Mutational analysis of a nanobody against an EthD domain-containing protein

The nanobody covers a surface of its target, a bacterial EthD domain-containing protein, that centres on a helical stretch and extends over the following loop, the start of a strand and a separate loop near the N-terminus. All structures are computed rather than measured, as is every judgement that a mutation improves, impairs or preserves binding.

Target sequence: MIVLSVLYPKSAGSRFDYEYYLTKHMPLAAARFSSMTKSTVMRGVSAPDGSAAAYEVITLLEFPSAEALAADMAAHGAEVTGDVANATDIQPVLQISEVVEPQGNSLDL

Starting nanobody: QLQLVESGGGLVQAGGSMRLSCAASRNFRPLVMGWHRQAPGKQRELVAKIALIFTEYADSVKGRFTISRDNTKNTVYLQMNSLKVEDTAVYYCAAKVYKRKDDYWGQGTQVTVSS

Residues are numbered sequentially along each chain, not by an antibody scheme. In the starting model, CDR1 residue L31 rests on target V84 and A85, and its neighbour V32 on target G82. In CDR2, A51 meets target T81, L52 meets target T81, Q91 and L94, and F54 lies against target M73, G77, A78, T81 and L94. In CDR3, K96 touches target A85 and hydrogen-bonds to target N86, Y98 spans target R15, D17 and N86 through D89, and K99 forms a salt bridge with target D17. Each trial mutates the best nanobody so far, called the incumbent, and is compared with it.

1. With V32->L and E56->D, predicted affinity improves over the starting design. Binder L32 sits on target G82 as valine did, and binder D56, like the glutamate before it, only grazes target A78. A longer hydrophobic side chain may better cover a glycine surface, but the contacts are unchanged and neither mutation is tested alone. Both are carried forward.

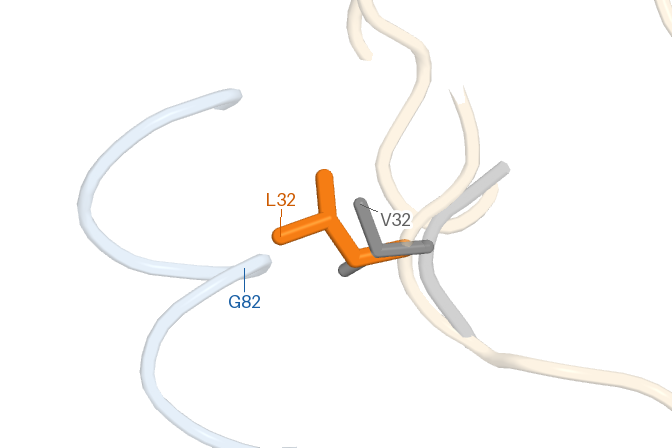
V32->L beside target G82, with the old side chain in gray, the new one in orange and the target in blue. These views use one predicted model apiece and draw its polar contacts as dashes; the discussion ignores those that don't recur across predictions.

2. The binder bearing L32->T and F54->L is predicted to engage the target far less tightly than the incumbent does. Its position on the target becomes uncertain, so new contacts cannot be read. Threonine offers less nonpolar surface to target G82, and leucine lacks the broad ring that covered the patch around target M73, T81 and L94. Either loss could matter, and neither mutation is kept.

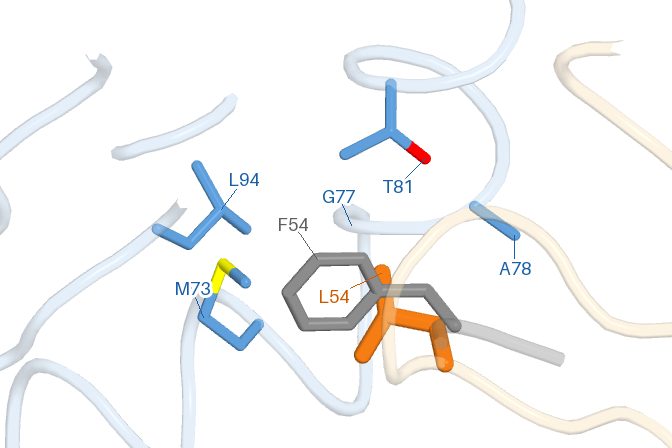
F54->L with target M73, G77, A78, T81 and L94.

3. The main finding for K49->W with Y98->H is that the pair greatly weakens the modelled interaction. Binder K49 only brushed target A78 and E79, whereas binder Y98 lay across target R15, D17 and N86 through D89. The variant has no reliable placement. Histidine may be too small to span that surface, or tryptophan too bulky for the rim. The incumbent stays.

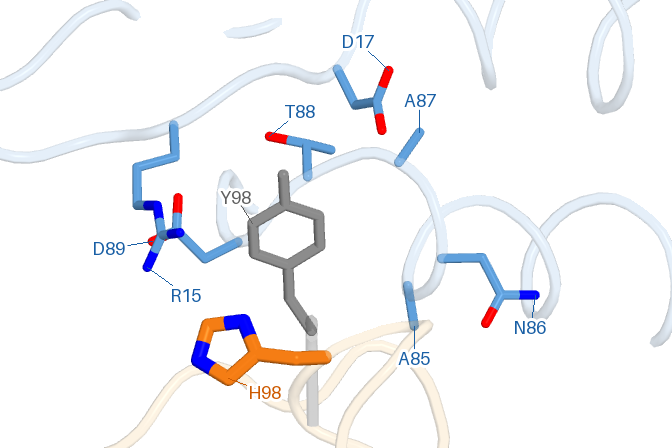
Y98->H laid onto the incumbent's pose, with target R15, D17 and A85 through D89.

4. Relative to the incumbent, F54->I with K99->G makes the predicted interaction much weaker. No trustworthy bound arrangement emerges, and the pair is dropped. Branched isoleucine may fit poorly where the flat ring met target G77, A78 and their neighbours. Binder K99, which in the incumbent lies near the like charge of target R15, gives way to a glycine that removes this charge but could also loosen CDR3.

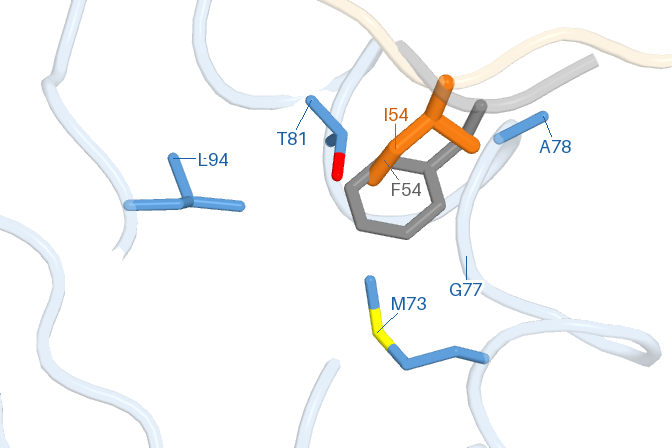
F54->I with target M73, G77, A78, T81 and L94.

5. Computed affinity after L31->F and L32->E stands far below that of the incumbent. Binder L31 was nestled among target T81, V84, A85 and P92, with binder L32 on target G82, but the variant cannot be placed with confidence. A ring may crowd the first site, and a carboxylate may be costly to strip of water at the second. Both leucines remain.

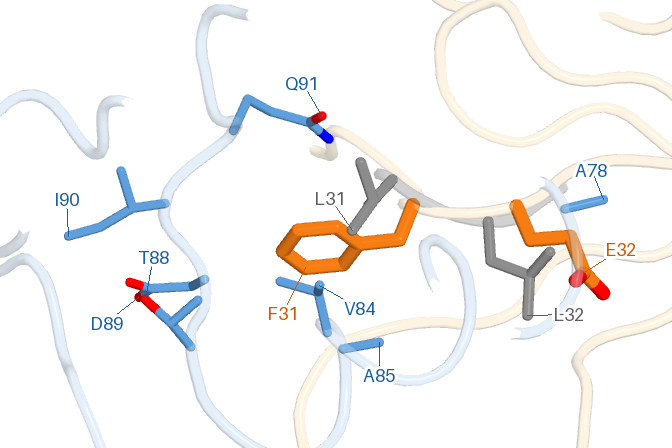
L31->F and L32->E with target A78, V84, A85 and T88 through Q91.

6. With K99->D alone, predicted affinity is sharply diminished versus the incumbent. Aspartate might be expected to turn repulsion from target R15 into attraction, yet the complex becomes poorly defined. Target D17, the lysine's partner in the starting model, is also nearby and may repel the new acid. Matching a single charge on this mixed surface appears insufficient, and the mutation is discarded.

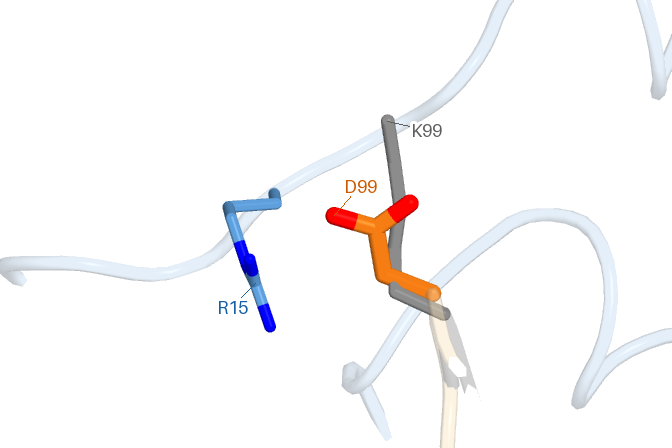
K99->D beside target R15.

7. The binder bearing L52->M and K99->P is predicted to engage the target more tightly than the incumbent does. Binder M52 keeps target T81 and L94 and exchanges target Q91 for P92, while binder P99 rests against target R15 without the former charge conflict. Elsewhere, binder R29 gains a backbone hydrogen bond to target Q91, binder K96 settles against target N86, and binder A51 loses a contact with target A78. Proline may both relieve repulsion and stiffen CDR3, and flexible methionine may suit the nonpolar site, though their shares cannot be separated. Both enter the incumbent.

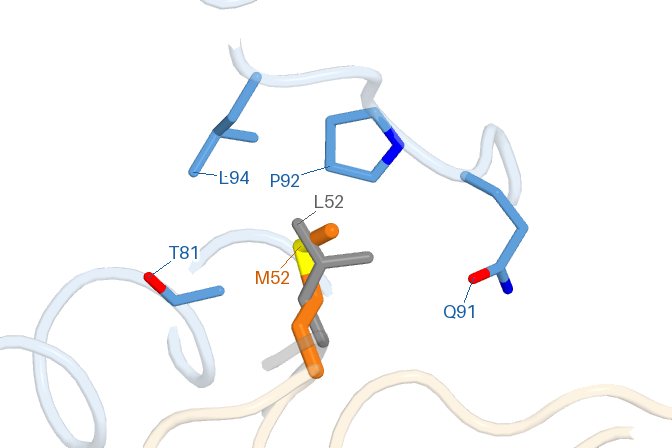
L52->M with target T81, Q91, P92 and L94.

8. The essential point about I53->G with P99->R is that it severely weakens the computed interaction. Binder I53 had no persistent target contact, and binder P99 lay against target R15; the variant yields no dependable geometry. Arginine would return a positive charge to that neighbourhood, while gaining a glycine and losing a proline could make both loops more mobile. Neither mutation is retained.

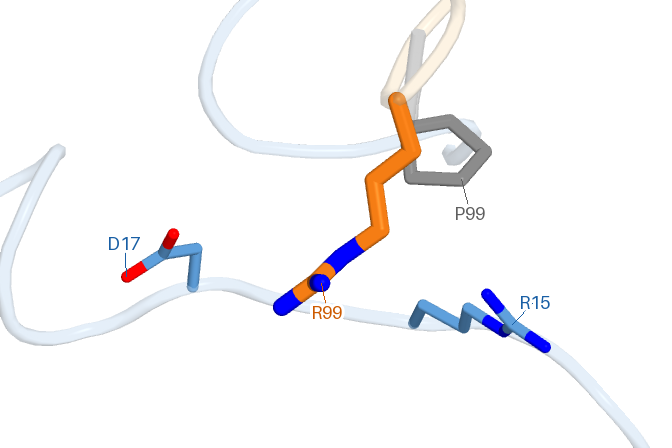
P99->R with target R15 and D17.

9. Relative to the incumbent, M52->L with K101->R makes the predicted interaction weaker. Binder L52 still reaches target T81 and L94 but no longer P92, and binder K96 stops leaning on target N86. Neither lysine nor arginine at binder position 101 holds a lasting contact here. The lost packing could explain the decline, although an indirect effect of arginine on CDR3 is also possible. The incumbent is unchanged.

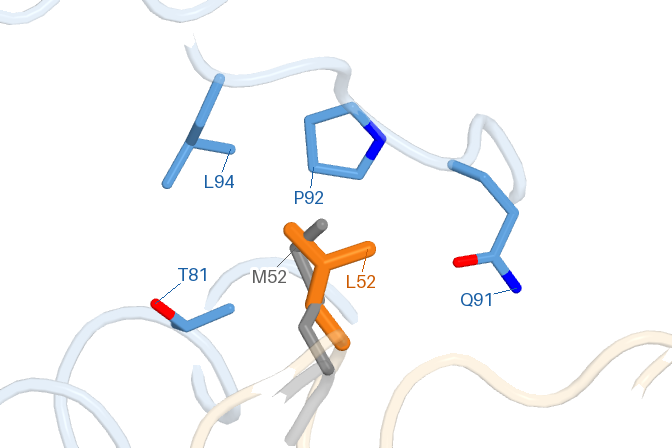
M52->L with target T81, Q91, P92 and L94.

10. Modelled affinity after R29->H and D56->I stands far below that of the incumbent. Binder R29 made a backbone hydrogen bond to target Q91, and binder D56 scarcely met target A78. The variant has no credible bound position, and these modest contacts do not explain so large a fall. The pair is set aside.

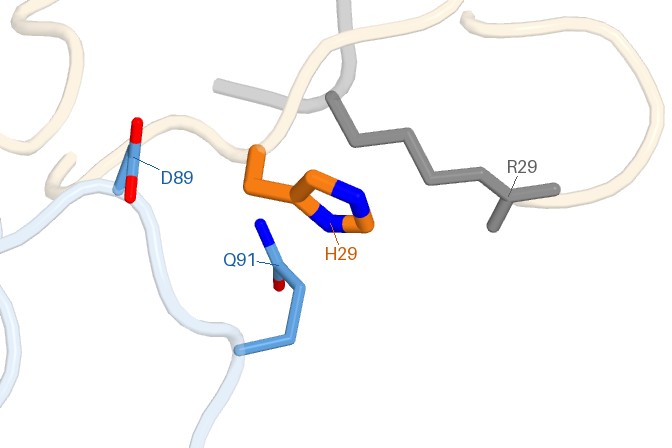
R29->H laid onto the incumbent's pose, with target D89 and Q91.

11. With D103->Y alone, predicted affinity improves over the incumbent. Neither side chain contacts the target consistently, but binder K96 now hydrogen-bonds to target N86 instead of simply resting on it, and binder Y98 gains a backbone hydrogen bond to target R15. The benefit therefore seems indirect, perhaps through the shape or charge of CDR3. The tyrosine is carried forward.

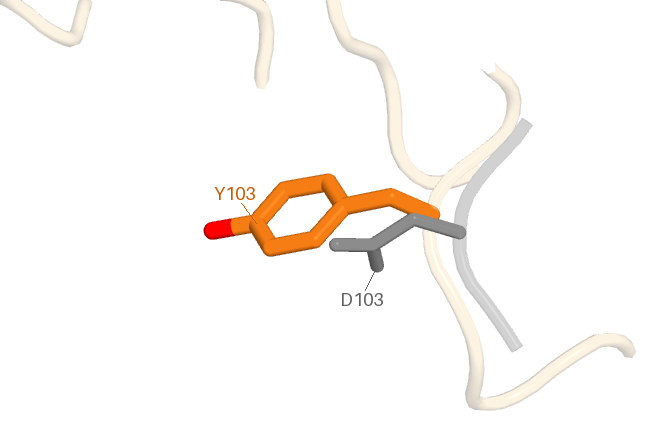
D103->Y, with no target residue close enough to be drawn.

12. The binder bearing M52->L and D56->E is expected to engage the target about as tightly as the incumbent does. This time leucine matches methionine in reaching target T81, P92 and L94, while glutamate skims target E79 as well as A78. Read with trial 9, this suggests that covering the patch may matter more than which of these hydrophobic residues does so. The incumbent keeps M52 and D56.

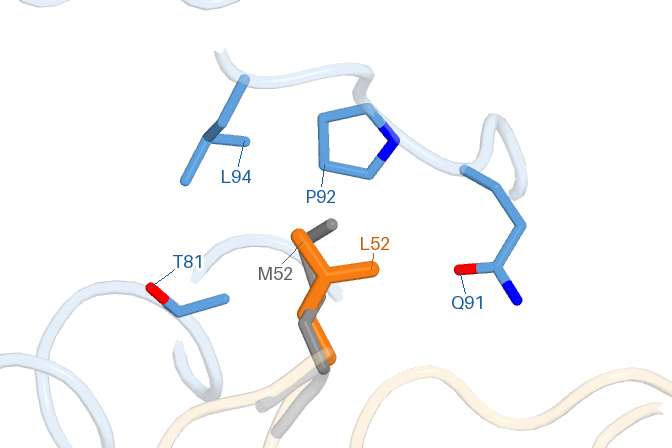
M52->L among target T81, Q91, P92 and L94.

13. The key result for A51->N with K96->Y is that the pair greatly weakens the predicted interaction. Binder A51 sat against target T81, and binder K96 hydrogen-bonded to target N86; where their replacements lie is unresolved. Asparagine may be too large or polar for the alanine's space, and a rigid tyrosine may fail to reproduce the lysine's bond. Both are rejected.

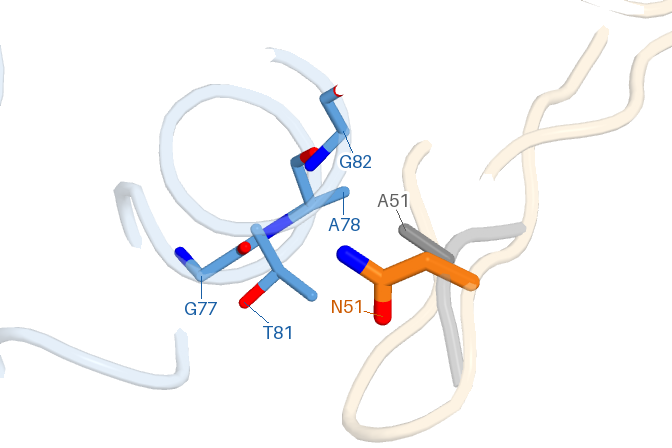
A51->N laid onto the incumbent's pose, with target G77, A78, T81 and G82.

14. Relative to the incumbent, F54->V with Y98->F makes the computed interaction far weaker. The variant finds no convincing orientation and is not kept. Valine would cover much less of the patch between target M73 and L94, while phenylalanine preserves the ring that lay by target R15, D17 and N86 through D89 but removes its hydroxyl. Since other variants lacking binder F54 also fare badly, this trial does not establish that the hydroxyl is needed.

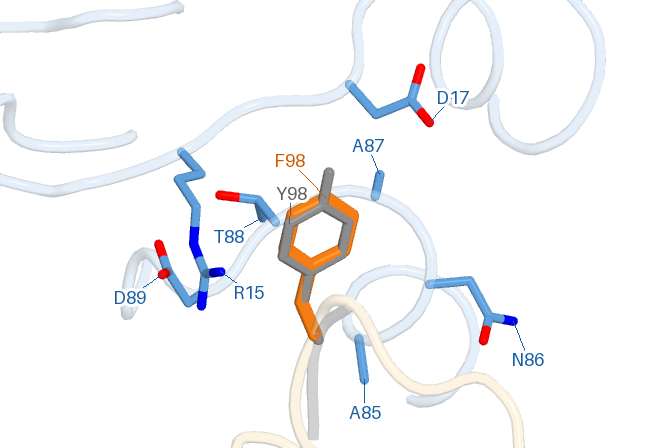
Y98->F with target R15, D17 and A85 through D89.

15. Predicted affinity after L31->Y stands far below that of the incumbent. The leucine fitted against target V84, A85 and P92, whereas the tyrosine variant cannot be reliably positioned. Here a single mutation is responsible. Together with the phenylalanine in trial 5, it suggests that this nonpolar site accommodates an aliphatic side chain better than a bulky ring. Leucine stays.

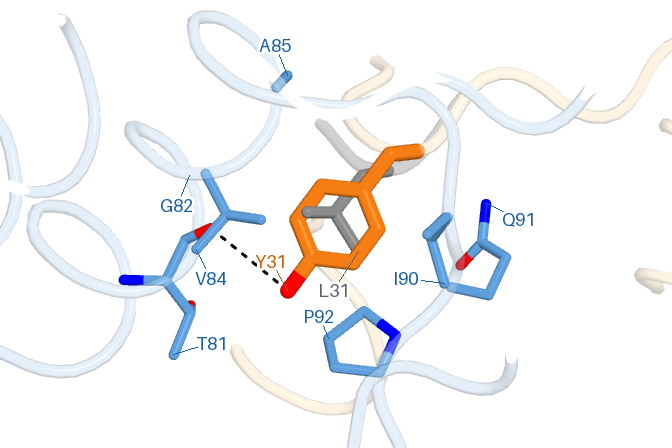
L31->Y with target T81, G82, V84, A85 and I90 through P92.

16. The binder bearing F54->L and K101->E is predicted to engage the target much less tightly than the incumbent does. The ring against target M73, G77, A78, T81 and L94 is again removed. Binder K101, though disengaged in trial 9, touches target N86 and hydrogen-bonds to its backbone in this incumbent, a donor role that glutamate is unlikely to fill. With no well-defined complex for the variant, either loss is a plausible cause, and the pair is dropped.

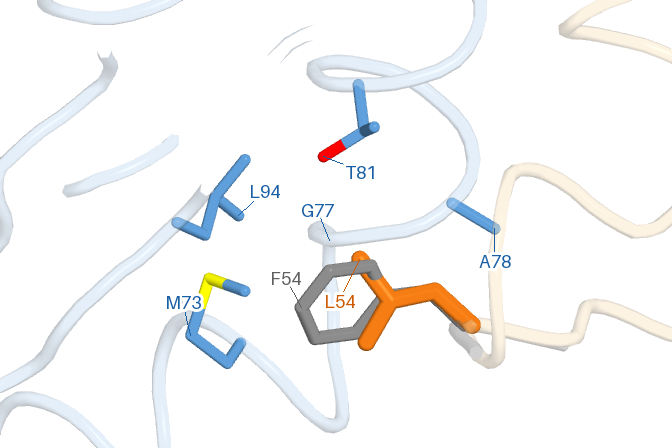
F54->L among target M73, G77, A78, T81 and L94.

The best design is that of trial 11, carrying V32->L, L52->M, E56->D, K99->P and D103->Y. Its predicted binding is far better than that of the start, and its interface is modelled with moderate confidence.

Final nanobody: QLQLVESGGGLVQAGGSMRLSCAASRNFRPLLMGWHRQAPGKQRELVAKIAMIFTDYADSVKGRFTISRDNTKNTVYLQMNSLKVEDTAVYYCAAKVYPRKDYYWGQGTQVTVSS

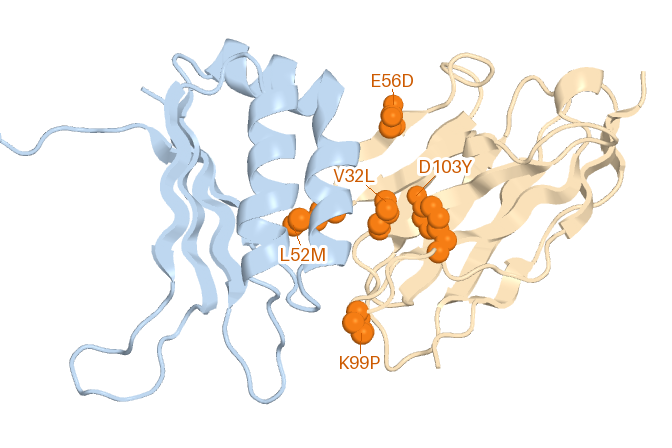
The final complex, with the target in pale blue, the binder in pale orange and the side chains that differ from the start as orange spheres.

The predictions favor a binder that covers the target's helical stretch and adjoining strand with well-fitted nonpolar side chains. This means leucine at position 31 against target V84, A85 and P92, leucine at 32 over target G82, a small alanine at 51 beside target T81, and methionine or leucine at 52 reaching target P92 and L94. Phenylalanine is favored at 54, where every smaller aliphatic replacement accompanies a large predicted loss, although always alongside another mutation.

On the more polar side of the site, the models favor binder Y98 spanning the two target loops, binder K96 and K101 hydrogen-bonding to target N86, and an uncharged proline at 99 beside target R15. Binder R29 adds a backbone hydrogen bond to target Q91, and binder Y103 appears to help indirectly. The clearest choices to avoid, each tested alone, are tyrosine at 31 and aspartate at 99. Paired mutations argue more tentatively against polar residues at 32 or 51, glycine at 53 or 99, arginine at 99, and replacing F54 or Y98.